Side-chain chemistry of a minibinder against Brevibacillus fluminis BofC

A binder to this largely helical site on the BofC protein of Brevibacillus fluminis has to cover a surface where nonpolar side chains lie among hydroxyl groups and charges of both signs. Burying the nonpolar groups is generally favorable, but polar groups that lose their water need new partners. All structures and binding effects described here are calculated, and would have to be checked by experiment.

Target sequence: MLTAGVTTYVMTNTKETMFSLPSLPQLLTGQKPAPVKAKVTELVLAHTYLCGSRDEERKPVLNDSIDKMLGDYAGWEIIGYQNGKLMLLKRENDISPLCKENGYFGINEDDILTLFNGMPKEKQVIQTYYPINTSRMEAGLPKEEVEALKKGIRIRDLAEYNSVLSTFVHFQADGTVSGGH

Starting binder sequence: QRENIELEYYKAKLKFFLRKYKRYEKRFKENGGKDDDDRERFKFFMRLFLIFLYLYKKEKRKQQ

Computed backbone of the complex, before any changes:
Amino acid sequence: MLTAGVTTYVMTNTKETMFSLPSLPQLLTGQKPAPVKAKVTELVLAHTYLCGSRDEERKPVLNDSIDKMLGDYAGWEIIGYQNGKLMLLKRENDISPLCKENGYFGINEDDILTLFNGMPKEKQVIQTYYPINTSRMEAGLPKEEVEALKKGIRIRDLAEYNSVLSTFVHFQADGTVSGGH
Amino acid sequence: QRENIELEYYKAKLKFFLRKYKRYEKRFKENGGKDDDDRERFKFFMRLFLIFLYLYKKEKRKQQ
């Protein structure tokens, strides 16, 4: 939902923000809304990563205003506030530590290129990407390379992650569900 | 033609993966051939280089 909404979020947020913001005459007259003095007792710091995983960290806080937290966490997005818990999100332009530590590309039961947490045989799915035309791949690659993907290709960083995705897209099955290959 | 675009794409991938392979192979040798991370990385990029070399040769034969 959040990932699918980057452009939609901005456009939707812009429309809602324009509708929900103090009117332009309020700003021009110098009349300011009362400051929000909600207390913050805990930060929930969430990361989203390009590989689809997410993590959270919770921290107690000593300062007690949202305005101060916004200053200290410039660049983070507020995604919620409830019961003294301020929820912040940072969208990382990298794969997660989990994906770096234990990421393997392979093929799932539906012949979809899939990133796994651990070897593909353990079936711990992190993210799916695109269907593979296995007949074309088996005809187009040496047998050992096809077997390596089925067994699991370890990736360790963003460059390796992107390299696997861009390599096997050449064997992507047609997106037309009725067409068949 | 679109087939020429495919060959240029494969060549670009070959150049990229060869550079990565050579970079990590050089690091591996400079570190005395003992760094497991460098070895795994140069093996990874060598594998991808060989895949695109195979694809390039196959596409070139199709365009005879």

The binder has 64 residues, and every residue cited with a higher number belongs to the target. Helix 1 of the starting binder lies against target S163, S166 and H170. Helix 2 runs from the charged group of R156, D157 and E160, across V164 and T167, to L141 and P142. Each trial is compared with the parent, meaning the best design up to that point.

Trial 1 makes the mutations K13->M/F52->T. K13, on helix 1, forms a hydrogen bond with target S166, and F52, on helix 2, rests against T167 and H170. The predicted effect is positive, and the variant becomes the parent. M13 only grazes S166, T167 and H170, while T52 keeps a marginal contact with T167. These sparser contacts do not explain the gain, which cannot be assigned to either mutation alone.

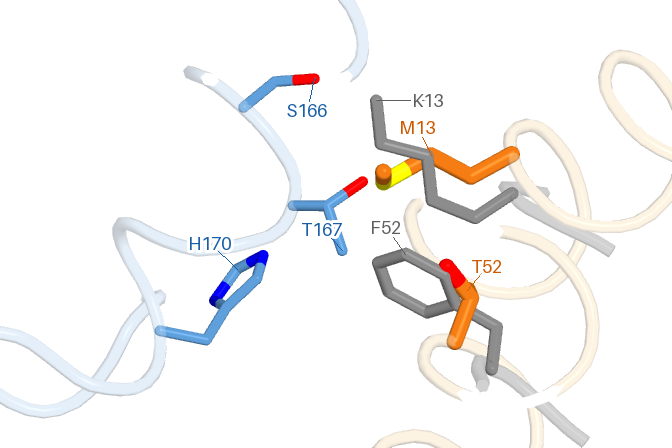
K13->M/F52->T beside target S166, T167 and H170, with old side chains in gray, new ones in orange and target residues in blue. Here and below, any dashes link polar atoms that lie close in one sampled model; the text follows the consensus of the predictions, so the two can differ.

Trial 2 introduces E40->K/L48->A on helix 2, where E40 lies against target R156 and L48 covers S163 and T167. The result is a large predicted loss, and the parent is retained. The variant cannot be placed reliably on the target. Lysine may repel R156, and alanine may leave a cavity in the middle of the interface, but the trial does not separate these possibilities.

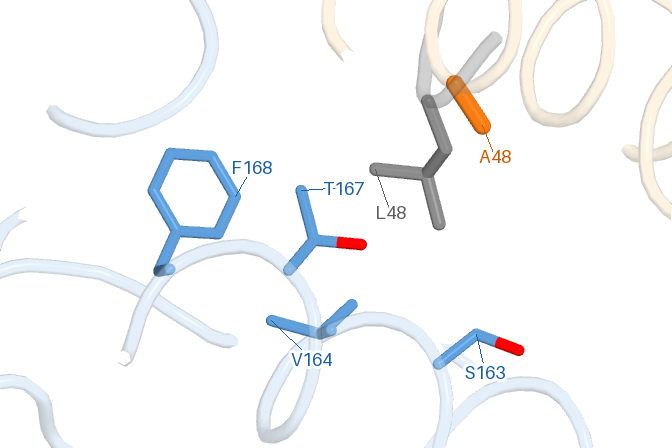
L48->A overlaid on the parent's pose, with target S163, V164, T167 and F168.

Trial 3 tests F16->I, at a helix 1 position that only brushes target S163. The mutation is predicted to be neutral and is not carried forward. I16 has no persistent contact with the target, which suggests that the aromatic ring contributes little at this peripheral position.

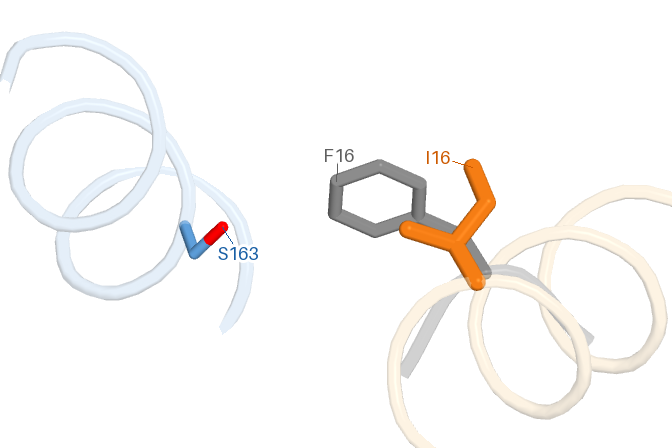
F16->I near target S163.

In trial 4, F17->Y adds a hydroxyl to a helix 1 ring that sits against target S163. The variant is superior by the score and becomes the parent. Y17 preserves the packing and forms hydrogen bonds with the backbone of S163 and with T167. The gain probably arises because tyrosine covers the same surface as phenylalanine while giving nearby polar groups a partner.

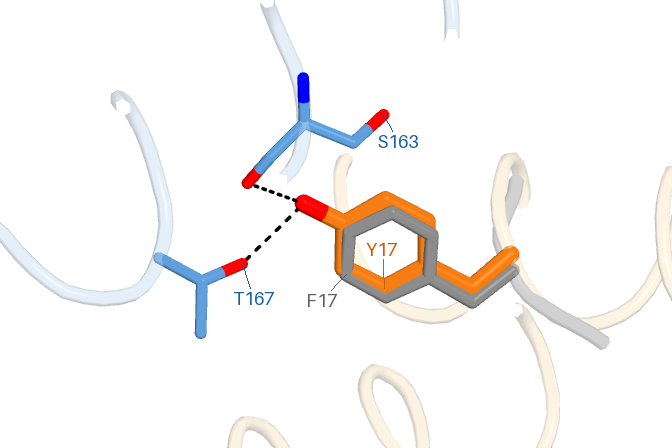
F17->Y with target S163 and T167.

Trial 5 combines R41->Q/L55->Y, at opposite ends of the binding face of helix 2. R41 forms salt bridges with target D157 and E160 and lies against the similarly charged R156, while L55 contacts H170 and F171. The pair is predicted to be severely damaging and is discarded. No dependable bound arrangement emerges. Loss of the positive charge and crowding by the larger tyrosine are both plausible causes.

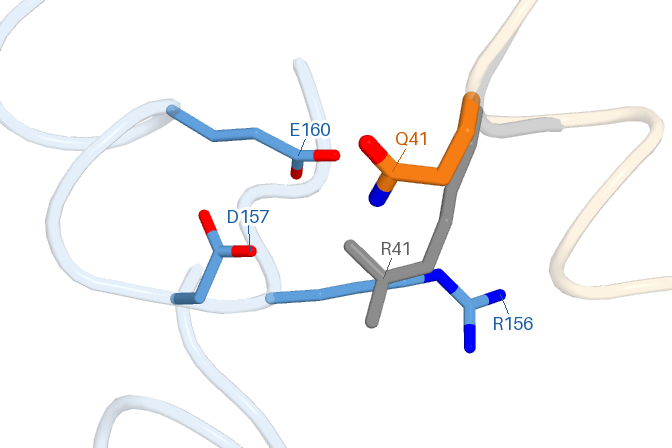
R41->Q superimposed on the parent's pose, with target R156, D157 and E160.

Trial 6 applies I51->M/E59->V to helix 2. I51 sits among target L141, T167 and F168, whereas E59 has no regular partner on the target. The predicted effect is negative, so the parent stands. M51 keeps the same neighbors and also reaches E145, V59 stays out of contact, and binder R47 loses its packing against A148. Flexible methionine may fit this nonpolar patch less well than branched isoleucine, although valine could also contribute through its low helix propensity.

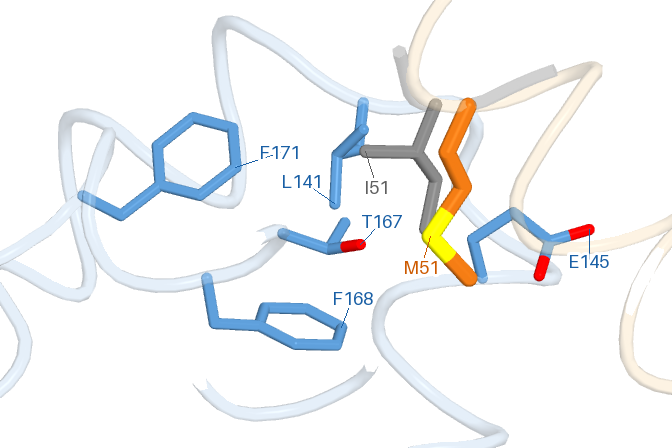
I51->M among target L141, E145, T167, F168 and F171.

Trial 7 alters both helices with Y17->T/F45->Y. Y17 is hydrogen bonded to the target at S163 and T167, and F45 leans on E160. This variant is inferior by the score and is set aside. T17 no longer engages the target, Y45 retains the contact with E160, and binder Y9 gains a hydrogen bond to the backbone of S166. Threonine appears too short to replace tyrosine at position 17, though a cost from Y45 cannot be excluded.

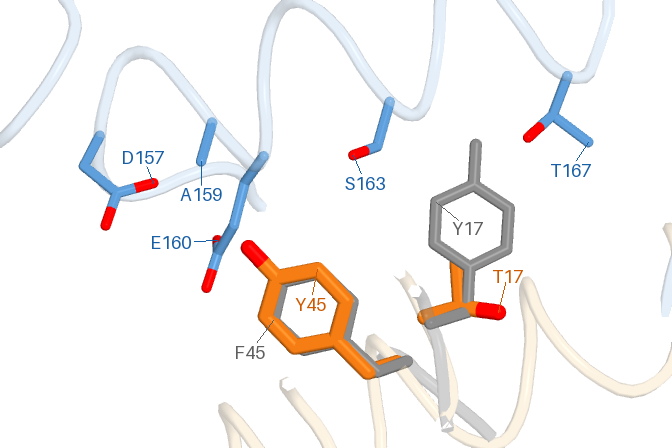
Y17->T/F45->Y with target D157, A159, E160, S163 and T167.

Trial 8 makes the single mutation L55->R, replacing the helix 2 leucine that lies against target H170 and F171. A large loss is predicted, and leucine is kept. R55 touches F171 but no longer H170, and binder I51 trades its contact with F168 for one with E145. A long, charged side chain seems poorly suited to these rings and may also disturb the packing one helical turn away.

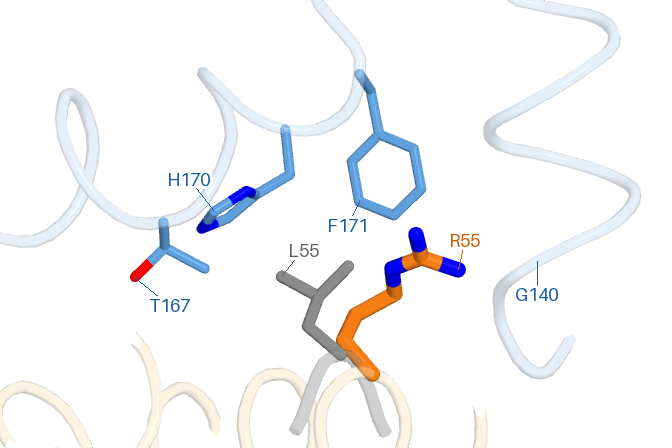
L55->R with target G140, T167, H170 and F171.

Trial 9 examines R41->K, exchanging one positive residue for another where arginine pairs with target D157 and E160 and rests on R156. The mutation is predicted to be strongly deleterious and is not adopted. K41 maintains the salt bridges, but the contact with R156 disappears, as does a salt bridge between binder D37 and R156. Charge alone therefore seems insufficient. The flat guanidinium group of arginine can stack against another arginine despite their like charges, and it may hold R156 in position for D37.

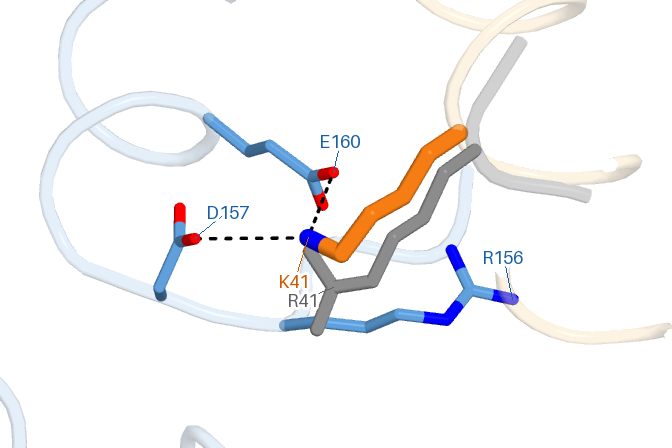
R41->K beside target R156, D157 and E160.

Trial 10 introduces F45->R/L55->M on helix 2, where F45 contacts target E160 and L55 contacts H170 and F171. The predicted effect is strongly negative, leaving the parent unchanged. Each new residue keeps its predecessor's partners, and R45 adds a salt bridge with E160, but binder Y17 loses its hydrogen bond to the S163 backbone. The contacts do not fully explain so large a loss. The added ion pair may fail to repay the cost of desolvating arginine, or methionine may fit less closely than leucine.

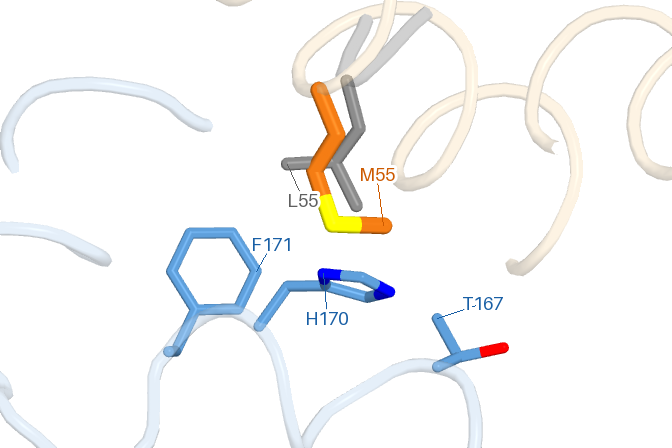
L55->M with target T167, H170 and F171.

Trial 11 tests Y10->L/L48->I. On helix 1, Y10 lies against target H170 and forms a hydrogen bond with it, while L48 on helix 2 covers S163 and T167. The pair is predicted to be tolerated, with no clear advantage, and the parent is retained. L10 still touches H170, binder E6 takes over hydrogen bonding to it, and I48 keeps the contacts of leucine. Contacts also shift around binder R41, I51 and Y54. Both mutated positions seem to accept a substitute that preserves their packing, although opposing effects could be cancelling.

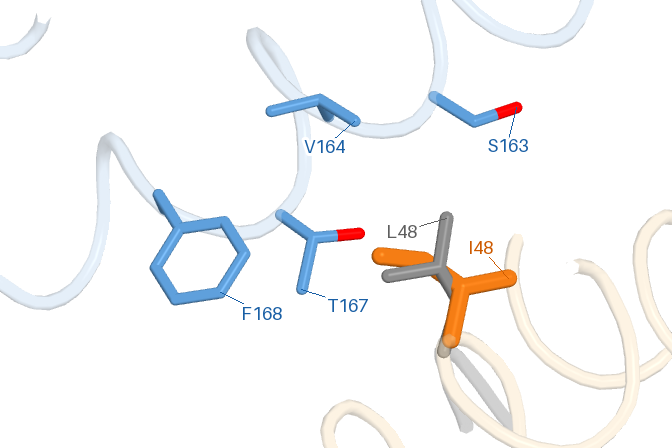
L48->I with target S163, V164, T167 and F168.

Trial 12 makes F45->W/L50->R on helix 2. F45 rests against target E160, and L50 has no sustained contact with the target. The combination is predicted to be beneficial and becomes the parent. W45 spreads across A159, E160 and S163, while R50 remains out of contact. Elsewhere in the binder, F44 gives up its contact with S163 and I51 gains one with E145. The broader indole ring is a plausible source of the gain, but replacing a probably exposed leucine with a polar residue may also help.

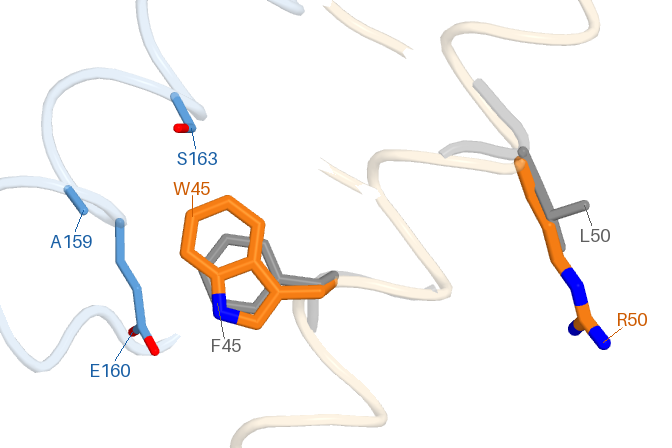
F45->W/L50->R with target A159, E160 and S163.

In trial 13, W45->V replaces the tryptophan that spans target A159, E160 and S163. The variant is far inferior by the score, and W45 stays. The calculation finds no reliable placement for this binder. Because only one residue changes, the result points to position 45 as important. Valine probably cannot reach the surface that an aromatic ring covers, and it is also less favorable in a helix.

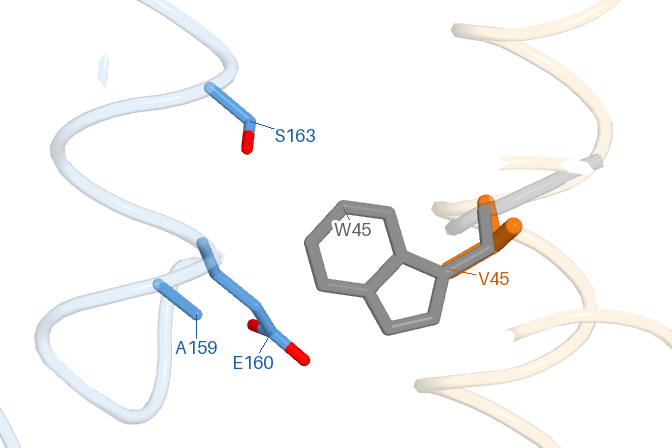
W45->V overlaid on the parent's pose, with target A159, E160 and S163.

Trial 14 combines R41->K/R47->P on helix 2. R41 engages target R156, D157 and E160, while R47 forms a salt bridge with E145 and lies against both it and A148. The outcome is a predicted loss, and neither mutation is kept. K41 again pairs with the acidic residues without touching R156. P47 contacts E145 but loses the salt bridge and A148, binder I51 leaves E145, and both I51 and Y54 gain contact with F171. The result agrees with trial 9 in direction, and proline may also distort the helix. The contacts do not explain why the loss is smaller here, and the different parents prevent a direct comparison.

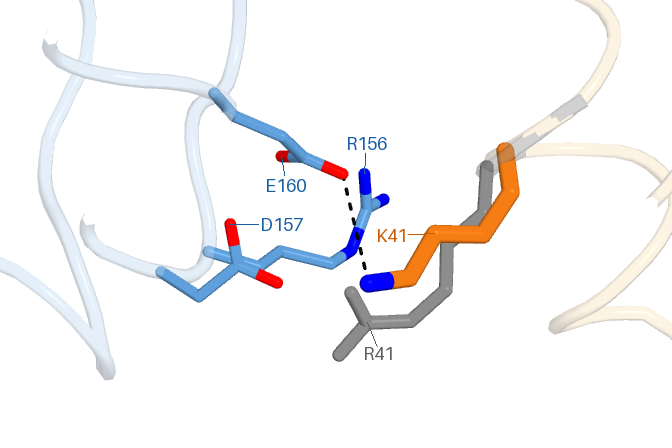
R41->K with target R156, D157 and E160.

Trial 15 tests Y17->L, at the helix 1 tyrosine that rests on target S163 and forms hydrogen bonds with its backbone and with T167. The mutation is predicted to be damaging, so tyrosine remains. L17 makes no lasting target contact, binder Y10 loses its hydrogen bond to H170, and M13 loses its packing against S166. Together with trials 4 and 7, this suggests that position 17 benefits from both the reach of the ring and its hydroxyl, which may help to seat the rest of helix 1.

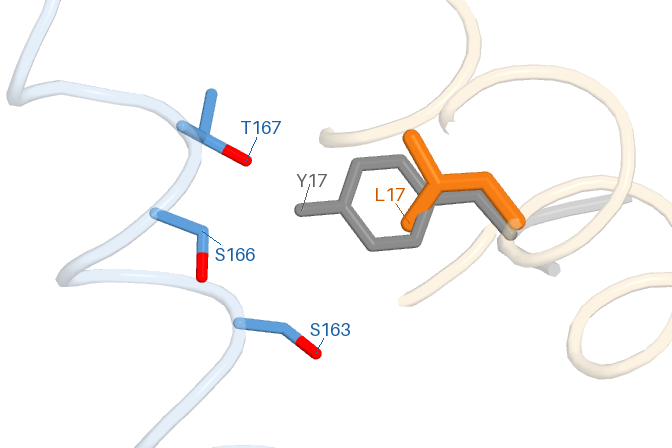
Y17->L with target S163, S166 and T167.

The best design overall is the variant from trial 12, which carries K13->M/F17->Y/F45->W/L50->R/F52->T. It is far superior to the starting design by the score, and its interface is predicted with confidence.

Final binder sequence: QRENIELEYYKAMLKFYLRKYKRYEKRFKENGGKDDDDRERFKFWMRLFRITLYLYKKEKRKQQ

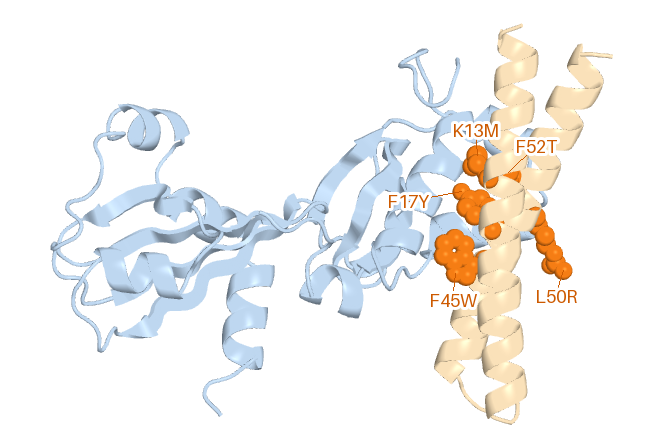
The final complex, with the target in pale blue, the binder in pale orange and side chains that differ from the start as orange spheres.

The predictions favor a binder that brings aromatic side chains to the target helix running through A159, S163 and T167. Tyrosine suits binder position 17, where it combines packing with hydrogen bonding, and a large ring suits position 45, with tryptophan in the best design. Arginine is preferred at position 41, facing target R156, D157 and E160, and leucine at position 55, against H170 and F171. Single mutations support the importance of each of these positions.

Between them, the modelled interface rests on nonpolar binder residues: F44 against target I153, I155 and V164, leucine or isoleucine at position 48, and I51 against L141, T167 and F168. Binder R47 supplies a positive charge for E145, while Y9, Y10, M13 and Y54 line the edges. The evidence here is weaker, since these residues are either untested or changed only in pairs.

The predictions argue most directly against leucine at position 17, lysine at 41, valine at 45 and arginine at 55. Paired mutations also suggest caution with alanine at 48, proline at 47 and a charged residue at 45. Overall, they favor side chains that match the shape of this surface as well as its polarity, since keeping or adding a salt bridge does not by itself preserve predicted binding.